The binder covers a surface of L-rhamnose mutarotase, from an Acidobacteriota bacterium, where helices bearing both charged and nonpolar side chains adjoin strands and loops. It is a 70-residue minibinder whose second and third helices lie against the target's helices, while its C-terminal loop reaches toward the strands. All structures and binding effects described here are computed, and none of the binders has been made or assayed.

Target sequence: MRQAFILTIRPGMEERYRETHRAVWPELIVEASRAGIRNHSSFVNGRTVFVYVEADNIDEANEKLMQVPIKLRWNKFMEDILEPGSTPLEEVFHMD

Starting binder sequence: MTREEREAKLRELEAEVEGVPPKHRRMMRKFAAKARQLLDAGDFEEFDILNDQVTKMVRSGDFYYYMRLR

Structure prediction before any mutation:
């Protein structure tokens, strides 16, 4: 499965978002992989983030991660960087 | 915060979970059950984080933002 969504960075936090994502916590990466995330990319322009993610079951992976302490701490870490809310994107084309 | 204050917060969350849209209720119940396990085990830091985030999901109605890996 593939999913994409948009996030919004809080005004003035653009570089902070980039800094934290150049050094995503290694334990979070391990736990995301264990939960079934195969690929995850964040692309940034200004205050707009485009996230692309792949997993066999994205909803199941996300449900598992909500019960993992390091993911909850990452969520808390992001509260001062990101505005609440995400905008789902429709996939209109795919090529392997 | 005391264990008793945490218990009160969790009871409030458990009640609020029952009022969410049906499609999200099973999952919110699962998270509240995990919060109860953490409270019973004395894992207060983890309890506080989970309980707060699930409460935000339930009250805002935005069930996907907190679950998505950001």
């Amino acid at each position: 499965m593939r999913q994409a969504f948009i996030l919004t960075i809080r005004p003035g936090m653009e570089e902070r978002y980039r800094e934290t994502h150049r050094a995503v916590w290694p334990e979070l990466i391990v736990e995301a992989s264990r939960a079934g995330i195969r690929n995850h990319s964040s692309f940034v322009n200004g205050r707009t983030v485009f996230v692309y993610v792949e997993a066999d079951n994205i909803d199941e992976a996300n449900e598992k991660l909500m019960q993992v302490p390091i993911k909850l701490r990452w969520n808390k870490f992001m509260e001062d960087i990101l505005e609440p809310g995400s905008t789902p994107l429709e996939e209109v084309f795919h090529m392997d | 915060m005391t264990r008793e204050e945490r218990e009160a917060k969790l009871r409030e969350l458990e009640a609020e979970v029952e009022g969410v849209p049906p499609k999200h209720r099973r999952m919110m119940r699962k998270f509240a059950a995990k919060a109860r396990q953490l409270l019973d085990a004395g894992d207060f830091e983890e309890f506080d984080i989970l309980n707060d985030q699930v409460t935000k999901m339930v009250r805002s109605g935005d069930f996907y933002y907190y679950m998505r890996l950001r």

Each design adds one mutation to the baseline, which is the best binder so far and initially the starting sequence.

## Design 1: K56H

The K56H variant is predicted to bind the target about as well as the baseline. Lys56, in binder helix 3, forms a salt bridge with target Glu79, whereas histidine finds no lasting partner. The bridge appears dispensable, and the baseline is unchanged.

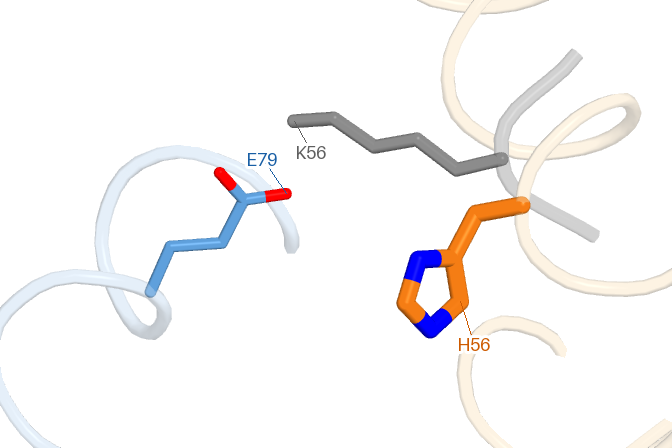
K56H beside target Glu79, with the old side chain in gray, the new one in orange and the target in blue. These views use one predicted model apiece and draw its polar contacts as dashes; some don't hold up in repeat predictions, and the text doesn't count them.

## Design 2: I49V

In the model, the I49V variant looks like neither a better nor a worse binder than the baseline. The smaller valine preserves this helix 3 position's packing against target Leu72 and also meets target Arg73. Shortening the branched side chain seems tolerable but brings no advantage, so Ile49 stays.

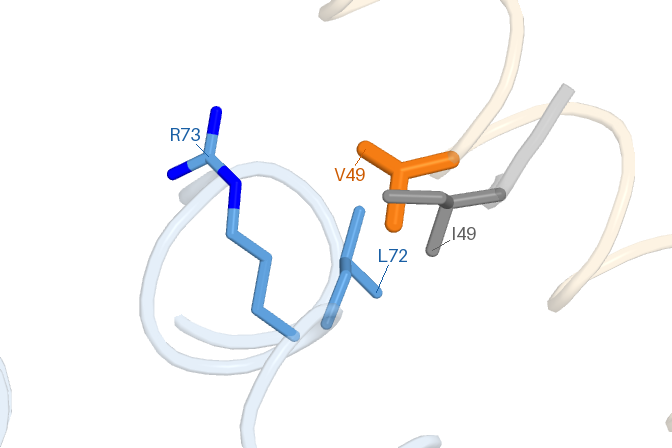
I49V with target Leu72 and Arg73.

## Design 3: M27R

M27R is expected to raise affinity for the target greatly. Met27, in binder helix 2, rests against target Glu63 without complementing its charge. Arginine keeps that packing and adds a salt bridge, which probably accounts for much of the gain. Among other shifts, binder Glu45 pairs with target Arg73, and binder Tyr66 hydrogen-bonds to target Glu79. M27R is carried forward as the new baseline.

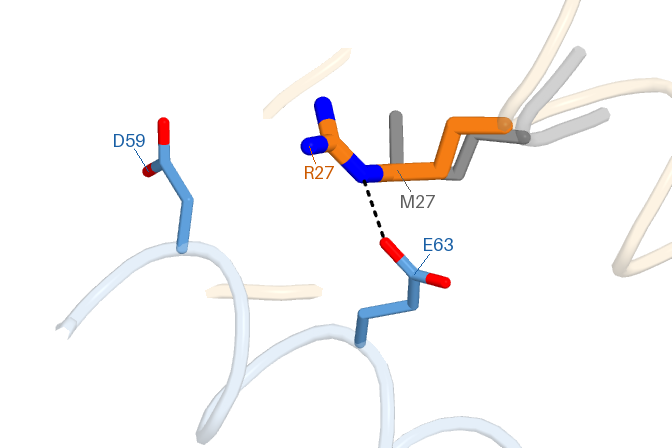
M27R with target Asp59 and Glu63.

## Design 4: L50M

In this binder, L50M does not appreciably alter predicted binding. Leu50, in helix 3, lies against target Leu72, and the longer methionine holds that contact while extending to target Gln67. The added reach yields no evident benefit, and the mutation is not retained.

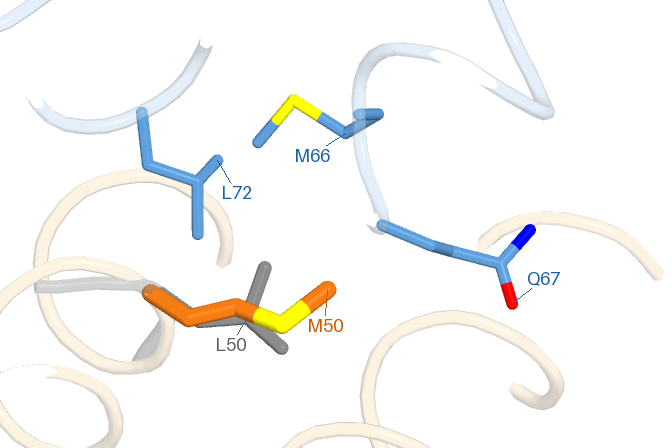
L50M with target Met66, Gln67 and Leu72.

## Design 5: E45D

If the binder acquires E45D, the complex is predicted to be about as stable as before. Aspartate preserves the negative charge at this helix 3 position but is one methylene shorter, and the salt bridge to target Arg73 disappears. That pairing seems to contribute little. The baseline keeps Glu45.

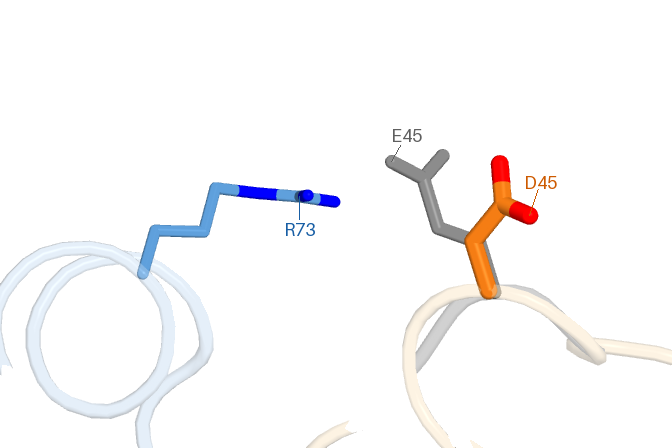
E45D with target Arg73.

## Design 6: Y66S

Following Y66S, the modelled complex is far less stable. Tyr66, in the binder's C-terminal loop, contacts target Met66, Asn75 and Glu79 and hydrogen-bonds to the last of these. Serine retains the Met66 contact and the backbone hydrogen bonds to target Lys71 and Asn75, but gives up the rest. So small a side chain may leave the loop poorly supported, although the lost contacts alone do not establish the cause. Tyr66 stays.

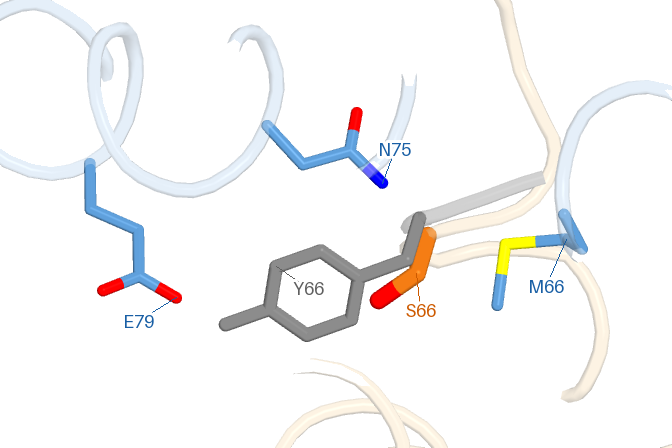
Y66S with target Met66, Asn75 and Glu79.

## Design 7: Y64I

The Y64I variant and the baseline are predicted to bind about equally. Binder Tyr64, in the same loop, only grazes target Asp59, and isoleucine makes no persistent contact. There appears to be little to lose at this peripheral position, and the baseline stands.

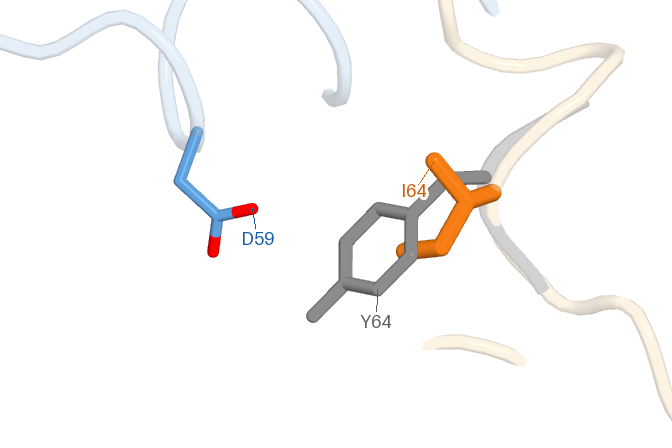
Y64I with target Asp59.

## Design 8: L69Y

The L69Y variant looks, by prediction, like a worse binder than the baseline. Loop residue Leu69 nestles among target Leu28, His40 and Lys71, with a backbone hydrogen bond to His40. Tyrosine lies instead against target Asn75, Met78, Glu79 and Leu82, and its backbone bonds to Lys71. Binder Tyr65 and Arg70 also lose contacts, suggesting that the ring is too large for the original site and displaces the loop. Leu69 is kept.

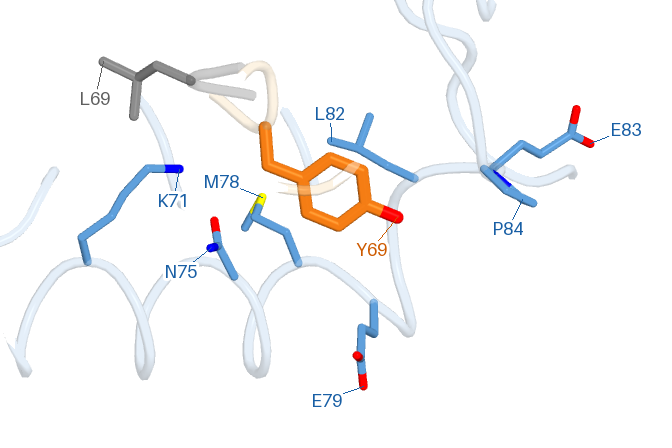
L69Y, with the old binder superposed on the new pose, near target Lys71, Asn75, Met78, Glu79 and Leu82.

## Design 9: M67H

M67H is expected to lower affinity for the target. Met67, in the binder loop, fits against target Asn62 and Met66, while histidine keeps Asn62 but trades Met66 for target Asp59. The salt bridge from binder Arg27 to target Glu63 is also lost. A rigid, polar ring is plausibly a poor substitute for a flexible nonpolar chain here, and the mutation is discarded.

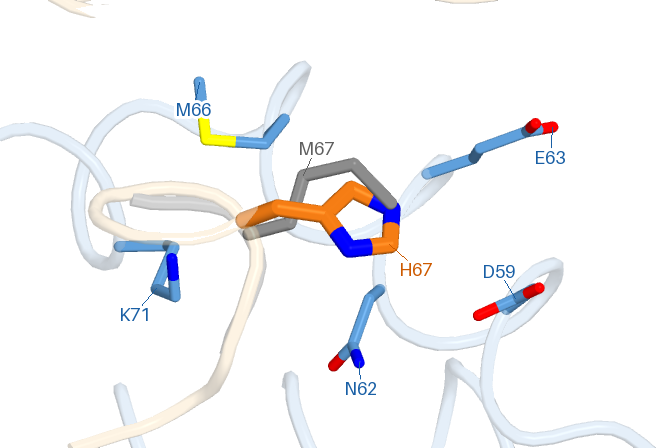
M67H with target Asp59, Asn62, Glu63, Met66 and Lys71.

## Design 10: F31E

In this binder, F31E reduces predicted binding. Phe31, in helix 2, covers target Glu63 and Met66. Glutamate still touches Met66 and gains a hydrogen bond to target Gln67, but neither it nor binder Lys30 now packs against Glu63. Removing the aromatic surface and placing an acid near another acid probably outweigh the new bond. Phe31 remains.

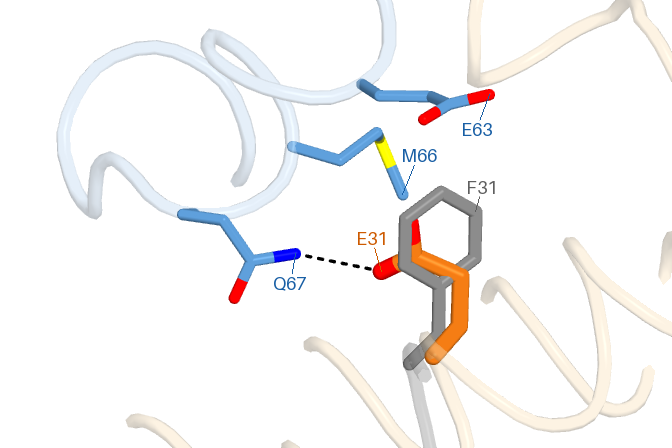
F31E with target Glu63, Met66 and Gln67.

## Design 11: Y65I

With Y65I in the binder, the complex is expected to remain about as stable. Loop residue Tyr65 lies over target Pro84 and Gly85 and hydrogen-bonds to the backbone of target Glu83, whereas isoleucine merely brushes Gly85. These contacts apparently add little, and the baseline is unchanged.

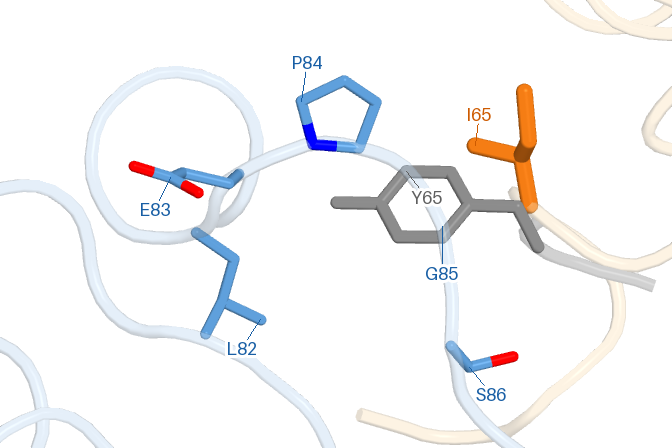
Y65I beside the target loop from Leu82 to Ser86.

## Design 12: E46I

Following E46I, the complex is computed to be more stable. Glu46, in binder helix 3, sits against target Pro69 and forms a salt bridge with target Arg73. Isoleucine forfeits the bridge and keeps the proline contact. A compact hydrocarbon likely suits the nonpolar proline ring better, and avoids the cost of partly removing a charge from water. E46I joins M27R in the baseline.

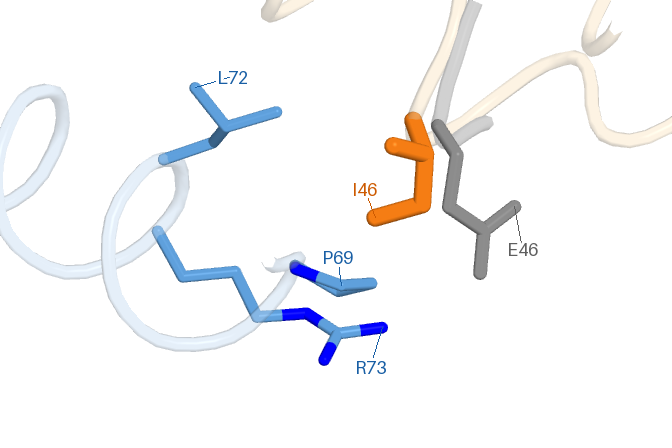
E46I with target Pro69, Leu72 and Arg73.

## Design 13: Y66Q

The Y66Q variant is predicted to bind about as well as the new baseline. Glutamine keeps the loop's contact with target Met66 and its backbone bonds to target Lys71 and Asn75, but loses the packing against Asn75 and all contact with target Glu79. Serine loses the same interactions, so these do not explain the different outcomes. Glutamine's greater length may help, though the baselines also differ. Tyr66 is retained.

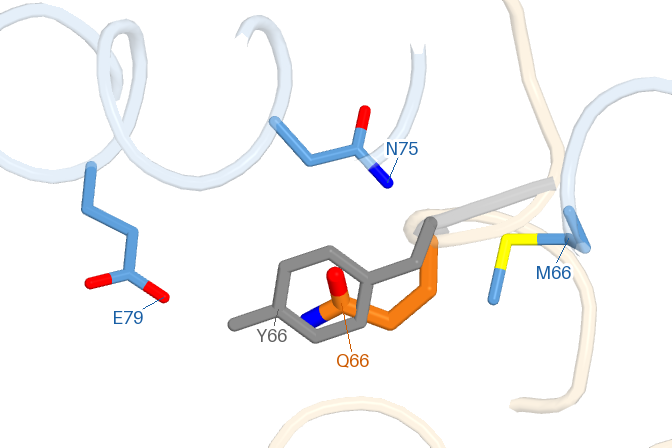
Y66Q with target Met66, Asn75 and Glu79.

## Design 14: L50M

Modelled with E46I now present, the L50M variant looks neither better nor worse than the baseline. Methionine again adds target Gln67 to the existing contact with target Leu72. The change one helical turn away does not seem to make this extension more useful, and Leu50 stays.

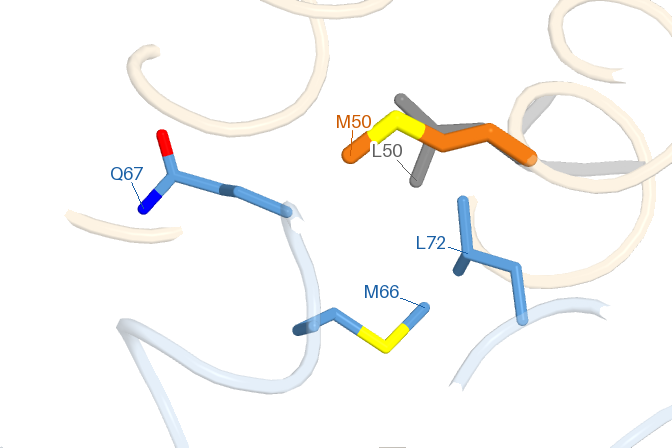
L50M beside target Met66, Gln67 and Leu72.

## Design 15: L50F

L50F is expected to weaken affinity for the target. Phenylalanine maintains the contact with target Leu72 and reaches target Met66, but binder Arg26 loses its salt bridge to target Glu63. That bridge also disappears with I49V at no evident cost, so it is an incomplete explanation. The rigid ring may fit less easily than leucine or methionine. The mutation is dropped.

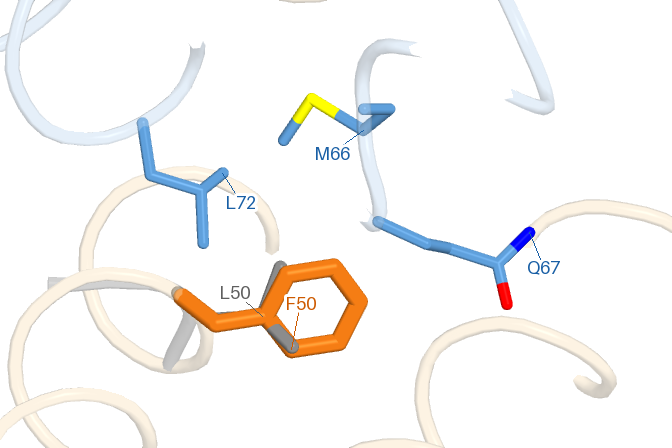
L50F with target Met66, Gln67 and Leu72.

## Design 16: I49W

In this binder, I49W sharply reduces predicted binding. In the baseline, Ile49 rests on target Leu72 and Lys76. Tryptophan leaves Leu72 and lies along target Asn75, Lys76 and Glu79, hydrogen-bonding to the last. Binder Lys30 and Glu45 lose their respective salt bridges to target Glu63 and Arg73. The bulky indole probably disturbs the seating of both binder helices, and Ile49 is kept.

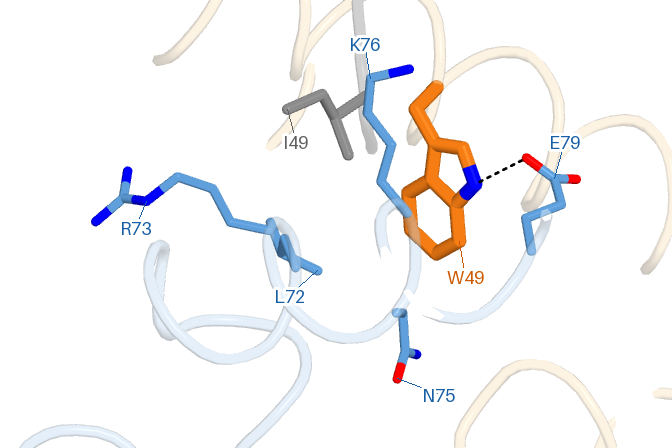
I49W with target Leu72, Arg73, Asn75, Lys76 and Glu79.

## Design 17: K30S

If the binder acquires K30S, the predicted stability of the complex stays about the same. Lys30, in helix 2, packs and pairs its charge with target Glu63, while serine instead hydrogen-bonds to target Gln67. With binder Arg26 and Arg27 already engaging Glu63, the lysine may be redundant. The baseline does not change.

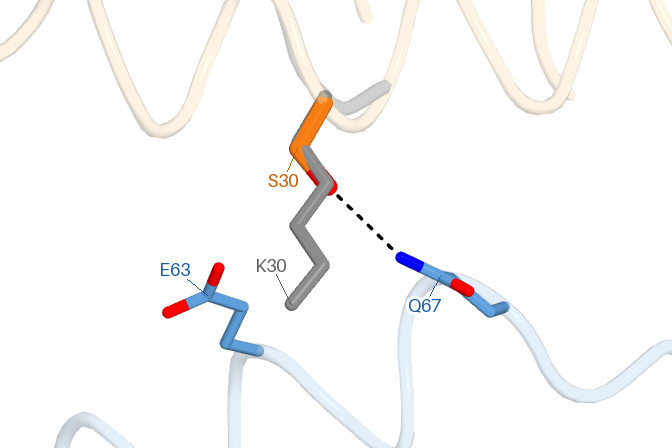
K30S with target Glu63 and Gln67.

## Design 18: L69I

Following L69I, the modelled complex is about equally stable. Isoleucine preserves the loop's packing and backbone hydrogen bond at target His40, and exchanges target Leu28 and Lys71 for target Ile37 and Leu65. Unlike tyrosine, an aliphatic residue of leucine's size appears to fit this site. Leu69 remains in the baseline.

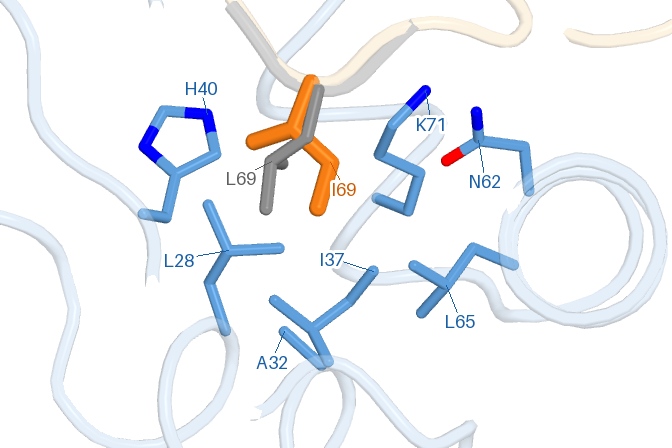
L69I among target Leu28, Ile37, His40, Leu65 and Lys71.

## Design 19: I46Y

I46Y is expected to lower affinity for the target. Tyrosine keeps the helix 3 contact with target Pro69 and adds a hydrogen bond to target Arg73. As with glutamate, a polar link to Arg73 does not match isoleucine, which suggests that a compact nonpolar fit matters more. Ile46 is retained.

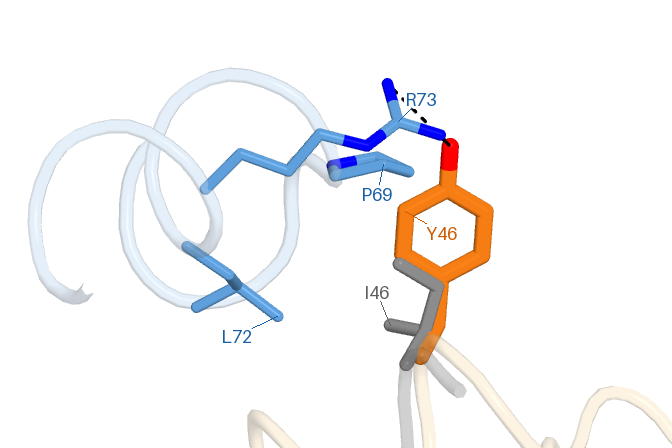
I46Y with target Pro69, Leu72 and Arg73.

## The final binder and the target's preferences

The best binder overall is design 12, carrying M27R and E46I. It is predicted to bind far better than the starting sequence, and its interface is modelled with confidence.

Final binder sequence: MTREEREAKLRELEAEVEGVPPKHRRRMRKFAAKARQLLDAGDFEIFDILNDQVTKMVRSGDFYYYMRLR

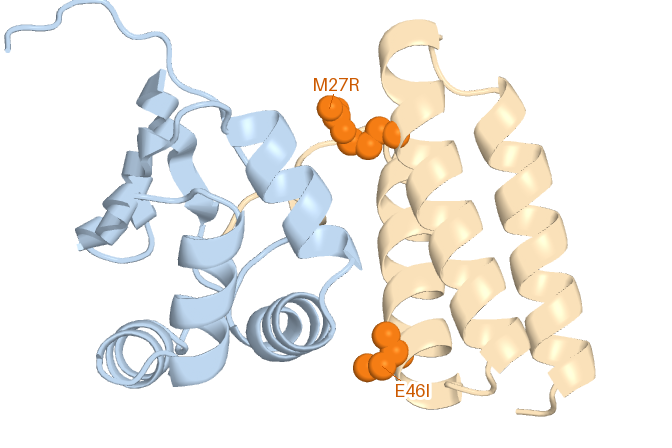
The whole final complex, with the target in pale blue, the binder in pale orange and the side chains introduced by M27R and E46I as orange spheres.

On binder helix 2, the predictions favor positive charge facing target Glu63, above all arginine at position 27, together with phenylalanine rather than an acid at position 31 beside target Met66. On helix 3, they favor moderately sized nonpolar side chains against target Pro69 and Leu72: isoleucine at 46, isoleucine or valine at 49, and leucine or methionine at 50. In the binder's loop, they favor methionine over histidine at 67, leucine or isoleucine at 69 next to target His40, and tyrosine or glutamine over serine at 66.

The main substitutions to avoid are aromatic rings in place of the aliphatic residues at binder positions 46, 49, 50 and 69, where each one tried lowers predicted affinity despite making new contacts. Binder positions 30, 45, 56, 64 and 65 each tolerate a mutation that removes existing contacts. In these models, the target rewards a well-placed positive charge and nonpolar side chains of suitable size more than it rewards additional contacts.